# Side-chain substitutions in a minibinder for a DUF4276 family protein

Our target is a DUF4276 family protein from *Spirosoma*.

Target sequence: MSKILRYTLVGEGFAEYQFIPTYMNWVTKENGNVQAVRTNIQIAISKNPSVSKVLQEAASLCALSFADKKSPCNLFIAGIDLDTSDFTDDLEYHSARLQEIINSMGKVYQLYKDKVILFVPIQAIDCWIHYVQSDATPNSLESTNKDDTKRKVYGSRQDRPQIEKVAREAGAKADFNKLARQSRSFKHFHQQVVQFVQQYNKDGRP

Starting binder, our first baseline: HEPTPEEKKVQAEAMIEMMGILLEKLKSGEVTHDELIAFLERQEVWFEDNPALLAIIRAVKKMVEEDKAK

In silico complex, binder last:
């Protein structure tokens, strides 16, 4: 019935693996009759996600995702936090961080770039979640204290089960169109995903 | 969609790189022999129709099994 979009996700923290899939489920339905299905061949690698593991492994995971003949991957998604504010109108630091991921992927990025979407939350994915939970004005959380944001989002207890629960619940109740107006880093990610899904819906229809 | 020769080369290089990363995780204790063998057995199933990648997976599984026996 619906067309299947299989994607691999590589993120630096536990929240990404809950929030991004809930977004993918929404955006693929919103932009066509597409069902998103996350595939993952990196179980041992994902035990302790980190920035360095994303940068070291994204190229290999990307190439191997597209080598899978049983459940062919259509899209590779990877991201790391900016970890600071971006004070520029043109997203200079956000763009530099994206380029850092591109450089780490090297020739693999060049080979697969039409099926790769990279994201960089400003300052972190926790800020995207906080926008979901609040009426924060556009881009206002770019200048906030990161520890304060984590406390507001997760509370005093910030272990893996709590992070995963909060991120999943936030994704399930999010108004993602509003989030794209609140967060220019999410808008950047969202526009890439919409463009890909719309093209995917046109091209692969048997 | 059959991969191009360049795609096949990049994919094989990616598998070798991934195996190196996993062997370093075994050396550091981040993963156990049993965890890695189970992961490699899943990869054998997943890539059963890709002889080049399957050969790499099996070579590394044999290395890990022999190392476990020590």
């Amino acid at each position: 019935m619906s067309k299947i979009l299989r994607y691999t996700l590589v993120g630096e923290g536990f929240a990404e693996y809950q929030f991004i899939p809930t977004y993918m489920n929404w955006v693929t339905k919103e932009n066509g009759n597409v069902q998103a299905v996350r595939t993952n061949i990196q179980i041992a690698i994902s035990k302790n996600p980190s920035v360095s593991k994303v940068l070291q492994e994204a190229a290999s995971l990307c190439a191997l995702s597209f080598a899978d003949k049983k459940s062919p991957c259509n899209l590779f998604i990877a991201g790391i936090d900016l970890d600071t504010s971006d004070f520029t109108d043109d997203l200079e630091y956000h763009s530099a961080r994206l380029q850092e991921i591109i450089n780490s992927m090297g020739k693999v990025y060049q080979l697969y770039k039409d099926k790769v979407i990279l994201f960089v939350p400003i300052q972190a994915i926790d800020c995207w979640i906080h926008y979901v939970q609040s009426d924060a004005t556009p881009n206002s959380l770019e200048s906030t204290n990161k520890d304060d944001t984590k406390r507001k989002v997760y509370g005093s207890r910030q272990d893996r089960p709590q992070i995963e629960k909060v991120a999943r619940e936030a994704g399930a109740k999010a108004d993602f169109n509003k989030l794209a107006r609140q967060s220019r880093s999410f808008k950047h990610f969202h526009q890439q995903v919409v463009q890909f899904v719309q093209q995917y819906n046109k091209d692969g229809r048997p | 969609h059959e991969p191009t020769p360049e795609e096949k080369k990049v994919q094989a290089e990616a598998m070798i790189e991934m195996m190196g990363i996993l062997l370093e995780k075994l050396k550091s204790g981040e993963v156990t022999h049993d965890e890695l063998i189970a992961f490699l057995e899943r990869q054998e199933v997943w890539f059963e129709d890709n002889p080049a990648l399957l050969a790499i997976i099996r070579a590394v599984k044999k290395m890990v099994e022999e190392d476990k026996a020590k």

Every structure and binding outcome we discuss is predicted, and none is measured.

## 1. E2A and A14L

From what the model says, E2A with A14L likely diminishes binding severely. In the baseline, the binder's loop residue E2 only grazes target K69, while A14, in helix 1, sits against target S60 and L64. The candidate cannot be placed reliably on the target, so we have no new contacts to inspect. Leucine may be too bulky for alanine's space, but we cannot separate the substitutions. We keep neither.

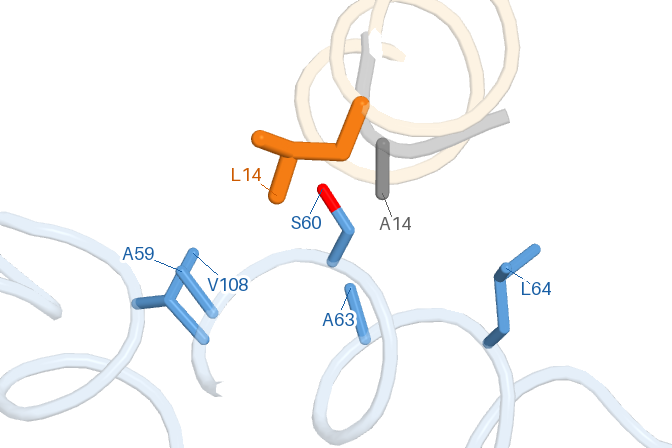
A14L, with the old side chain in gray, the new one in orange, and target residues including S60, A63 and L64 in blue. Throughout, dashed lines are the polar contacts of just the one model drawn; some don't hold up in repeat predictions, and the text doesn't count them.

## 2. K25Y

Carrying K25Y, the binder is greatly improved in predicted binding relative to the baseline. The lysine, in helix 1, touches target I45 but puts its positive charge near target K53. Tyrosine rests against target A44, K53 and E57, and hydrogen-bonds to E57. It plausibly removes a repulsion while supplying a broad ring and a well-placed hydroxyl. This becomes our baseline.

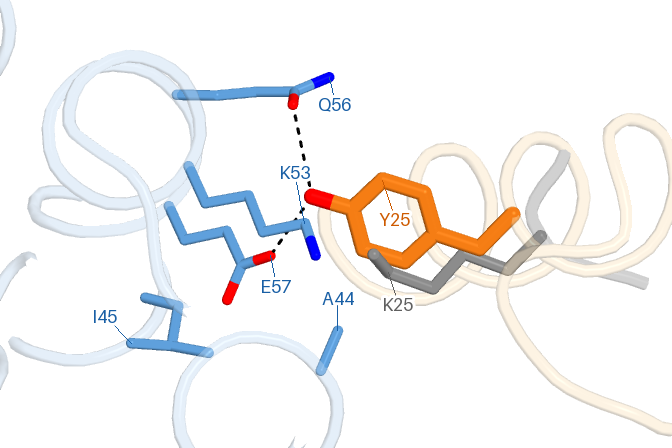
K25Y among target A44, I45, K53 and E57.

## 3. E13F and V31T

Binding-wise, the candidate with E13F and V31T is modelled as essentially unchanged. In helix 1, E13 forms a salt bridge with target K107, whereas phenylalanine finds no lasting partner. In the binder's loop, V31 has no stable contact, and threonine only brushes target I43 and K47. The salt bridge seems dispensable, at least in this pairing. The baseline stands.

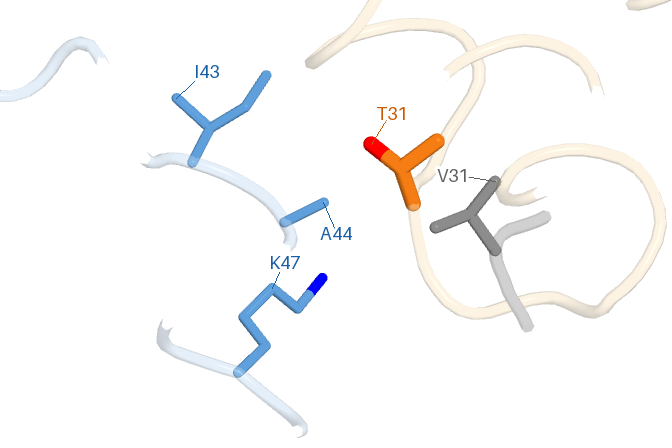
V31T beside target I43, A44 and K47.

## 4. E30G and F47H

Now the binder is altered by E30G and F47H, and its predicted grip is greatly loosened. Loop residue E30 forms a salt bridge with target K53; glycine gives that up and merely skims target A44 and K47. In helix 2, histidine loses F47's contact with target K69. Salt bridges appear from binder R42 to target D68 and from binder D49 to target K69, but apparently cannot compensate. Either substitution could be responsible, and we drop both.

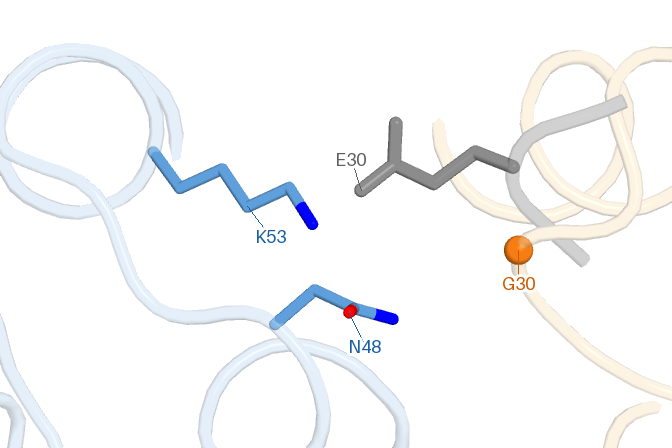
E30G with target N48 and K53.

## 5. Q11H

Built into the baseline, Q11H roughly preserves computed binding. This helix 1 glutamine lies against target A67 and hydrogen-bonds to target Y112. Histidine does both and also reaches target A63, so one polar side chain seems to stand in for another. Added polar contacts elsewhere bring no clear benefit, and we keep glutamine.

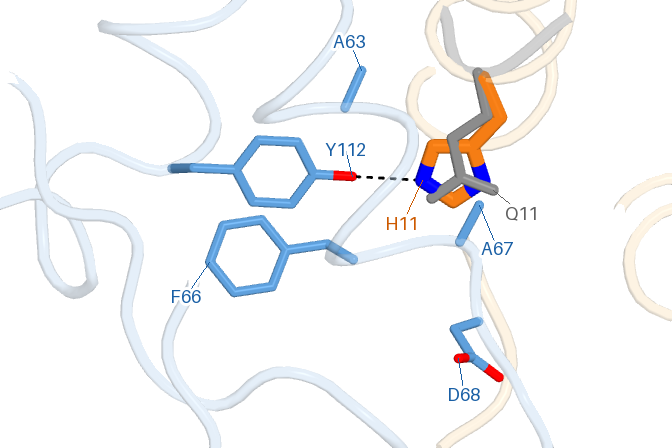
Q11H near target A63, A67 and Y112.

## 6. E30R and F39L

Here we have the binder carrying E30R and F39L, which falls far short of the baseline in predicted binding. Arginine loses E30's salt bridge to target K53 and finds no replacement, understandably, since arginine and lysine are both positive. In helix 2, F39 touches target I43, while leucine meets target A44 and I45 instead. Both candidates lacking E30 fare badly, which suggests the acid matters, though each carries another substitution. We leave this pair behind.

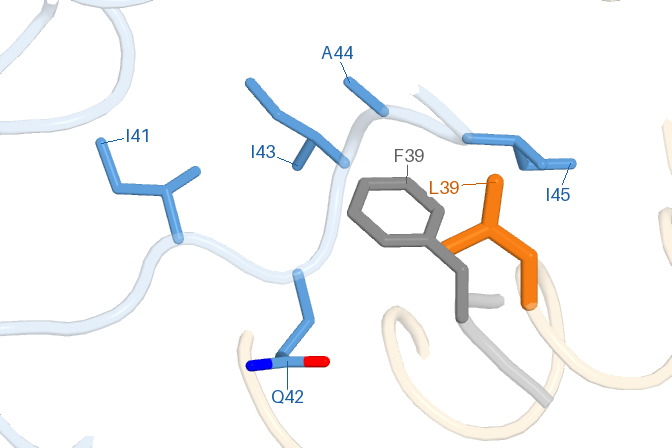
F39L alongside target residues I41 through I45.

## 7. Y25P and L53F

According to the model, Y25P with L53F likely weakens binding sharply. Proline gives up the tyrosine's packing and its hydrogen bond to target E57; lacking a backbone amide hydrogen, it may also distort helix 1. In helix 3, L53 only grazes target L64 and A67, whereas phenylalanine settles against target I41 and L64. Binder E35 also loses its salt bridge to target K47. The losses appear to dominate, and the baseline stays.

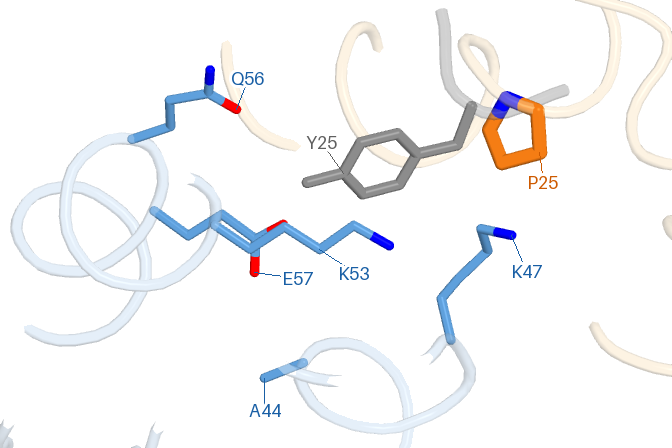
Y25P with target A44, K53 and E57.

## 8. I21D and E48Q

With I21D and E48Q, the binder is about level with the baseline in predicted binding. I21, in helix 1, leans on target Q56 and E57; aspartate hydrogen-bonds to the former but brings negative charge near the latter. Loop residue E48 trades its salt bridge with target K70 for a faint touch. Elsewhere, binder M18 loses packing, while binder E17 and E30 gain hydrogen bonds. These changes may cancel. Neither substitution goes forward.

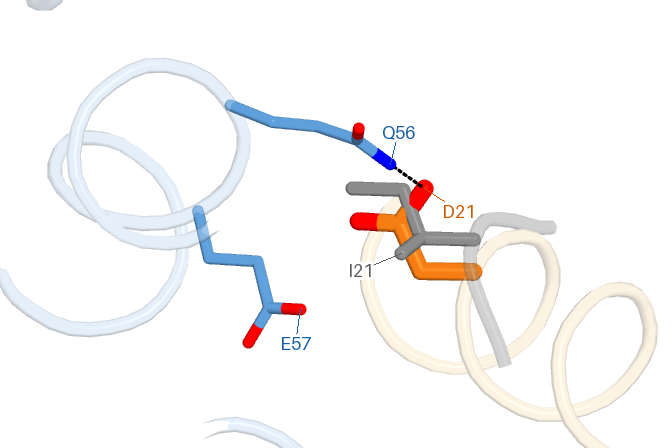
I21D next to target Q56 and E57.

## 9. L53M

In computed binding, the L53M candidate is probably impaired. The helix 3 leucine has only marginal contact with target L64 and A67, and methionine has none that persists. Meanwhile, binder W46 gains contact with target I41. The contacts do not really explain this result. We retain leucine.

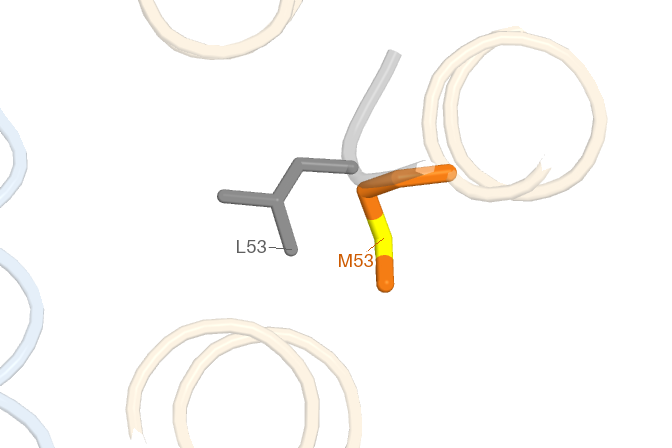
L53M, with the old binder overlaid on the new pose and no target residue near enough to draw.

## 10. F39Y and Q43I

The binder next takes F39Y and Q43I, and its modelled grip stays much as it is. Both lie in helix 2. Tyrosine keeps F39's contact with target I43, adds target Q42, and hydrogen-bonds to the backbone of target I41. Binder Q43 scarcely reaches that same I41, and isoleucine makes no sustained contact. Another aromatic ring thus seems acceptable at position 39, with no evident reward for the hydrogen bond. The baseline holds.

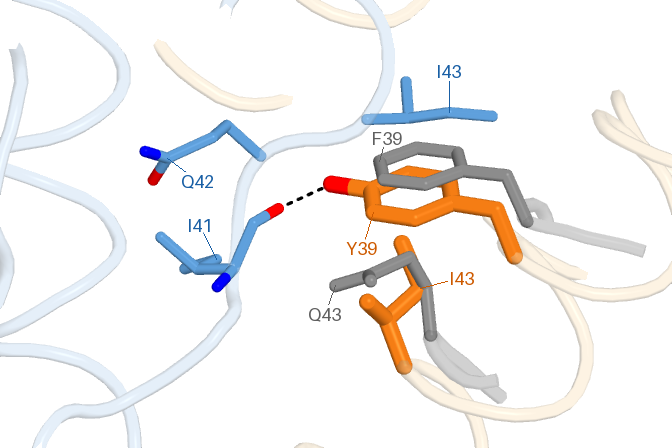
F39Y and Q43I beside target I41, Q42 and I43.

## 11. E7V and M18Q

Introduced into the baseline, E7V and M18Q tighten predicted binding. Both are in helix 1. E7 touches target L111 and Y112, and valine keeps only L111. M18 rests against target E57, S60 and L61; glutamine hydrogen-bonds to E57 and S60 while lying against target L61 and L64. Binder E17 and E30 also gain contacts. An amide may suit this partly polar patch better than methionine does, although we cannot credit it alone. Both substitutions enter the baseline.

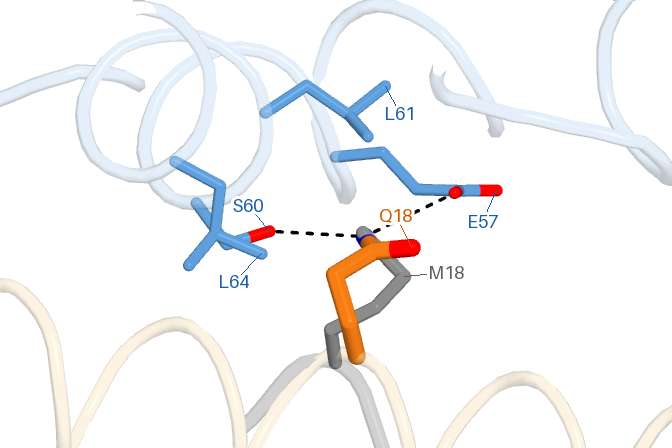
M18Q among target E57, S60, L61 and L64.

## 12. Q11W and E48Y

Consider the binder carrying Q11W and E48Y, which outperforms the baseline in predicted binding. Tryptophan preserves glutamine's contact with target A67 and its hydrogen bond to target Y112, and extends to target D68. Binder E48 by now only brushes target K70, and tyrosine has no regular partner there. The contacts point toward tryptophan, which combines a large ring with a hydrogen-bond donor, but that is an inference. We carry both forward.

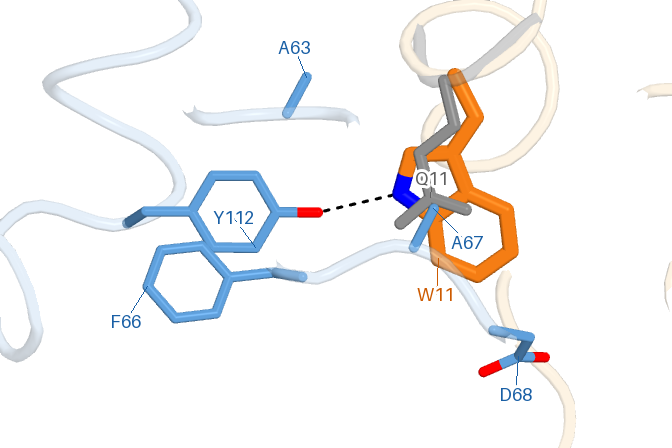
Q11W with target A67, D68 and Y112.

## 13. Y25E and E35M

The model indicates that Y25E with E35M likely reduces binding greatly. Glutamate at position 25 forms a salt bridge with target K53, but sacrifices the ring's packing and faces a like charge in target E57. In helix 2, E35 exchanges its salt bridge with target K47 for methionine's packing against target I43, A44 and K47. Both changes may contribute. Notice, though, that either charge at position 25 meets an unfriendly neighbor. We keep the baseline.

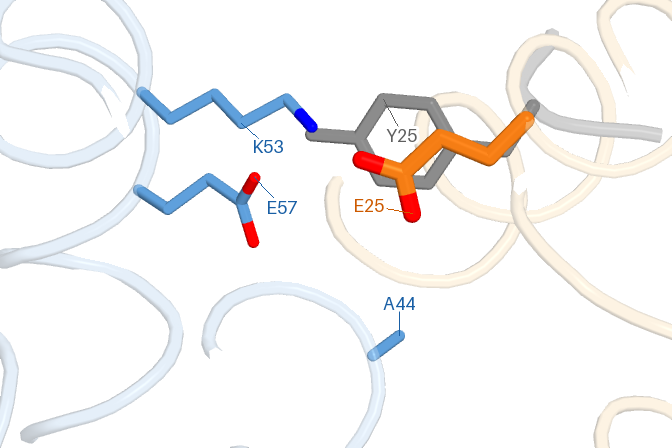
Y25E near target A44, K53 and E57.

## 14. M15E

Carrying M15E, the binder is impaired in expected binding relative to the baseline. This helix 1 methionine lies against target L64, which glutamate hardly reaches. Other contacts shift, but the simplest reading is that a charged group is a poor partner for leucine's hydrophobic surface. Methionine stays.

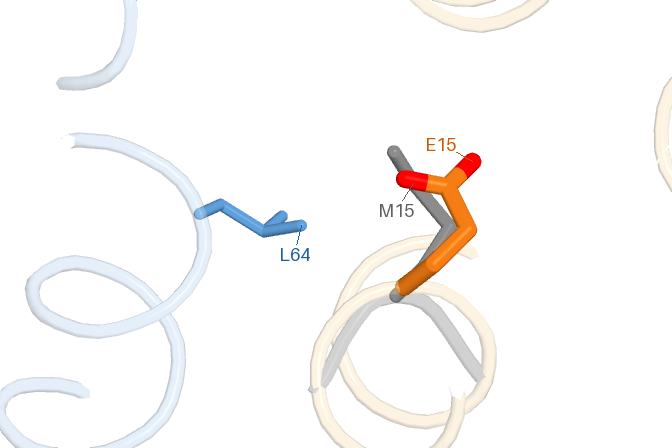
M15E beside target L64.

## 15. W11H and Y25S

As for binding, the candidate with W11H and Y25S is predicted to be heavily impaired. Histidine retains the hydrogen bond to target Y112 and contact with target A67, touching target A63 in place of D68. Serine just grazes target A44, losing the tyrosine's contact with target K53 and hydrogen bond to target E57. Its hydroxyl presumably cannot reach far enough, though shrinking position 11 may cost something too. We adopt neither.

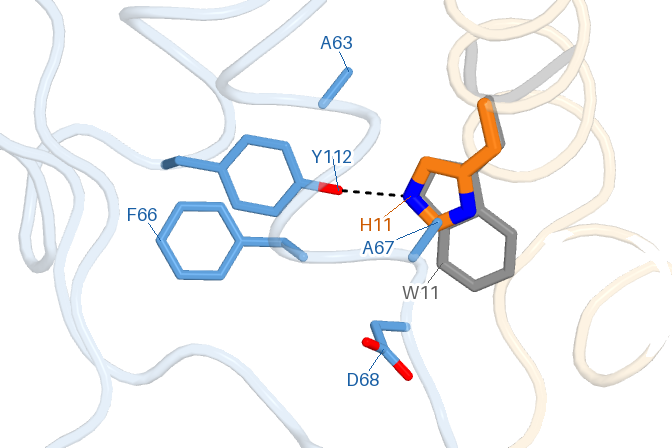
W11H among target A63, A67, D68 and Y112.

## 16. W11F

The binder is altered by W11F, and its computed grip is thereby loosened. Phenylalanine lies against target A63, F66 and A67, but loses tryptophan's contact with target D68 and cannot hydrogen-bond to target Y112. Binder W46 also loses its backbone hydrogen bond to target K70. This single substitution suggests that an aromatic ring alone does not supply everything tryptophan offers. We keep W11.

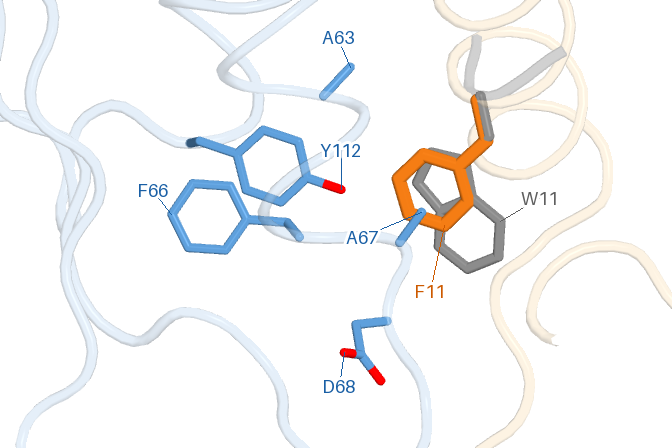
W11F with target A63, F66, A67 and Y112.

## What this target wants from a binder

Our best design is candidate 12, carrying E7V, Q11W, M18Q, K25Y and E48Y. It is predicted to bind far better than the start, with a confidently modelled interface.

Final sequence: HEPTPEVKKVWAEAMIEQMGILLEYLKSGEVTHDELIAFLERQEVWFYDNPALLAIIRAVKKMVEEDKAK

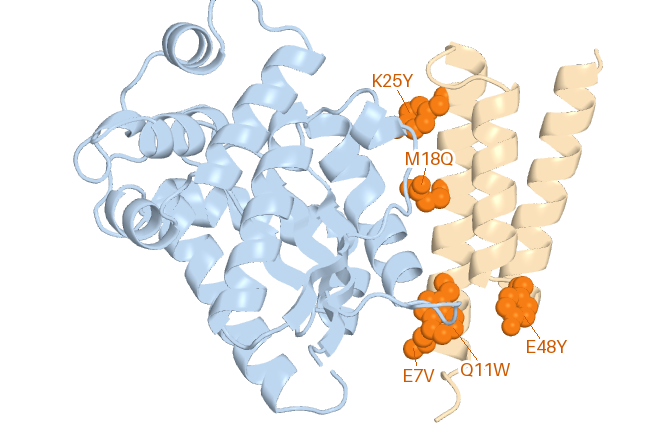
The whole final complex, with the target in pale blue, the binder in pale orange, and side chains that differ from the start as orange spheres.

The predictions favor a helix 1 that combines packing with uncharged hydrogen-bonding groups. The clearest case is binder Y25, between target K53 and E57. Position 11 favors tryptophan, bonding to target Y112. Glutamine at 18 appears to suit target E57 and S60, though it arrives together with V7. Around target L64, the preference is for hydrophobic M15 and probably a small residue at 14.

Beyond that helix, paired substitutions support keeping an acid at binder position 30 for target K53 and, more tentatively, E35 for target K47 and aromatic rings at 39 and 47. Binder positions 13 and 48 look more forgiving.

What should we avoid? The predictions argue against charge at 15, phenylalanine at 11 and, with less certain attribution, bulk at 14, loss of the acid at 30, and charged, short or helix-breaking residues at 25.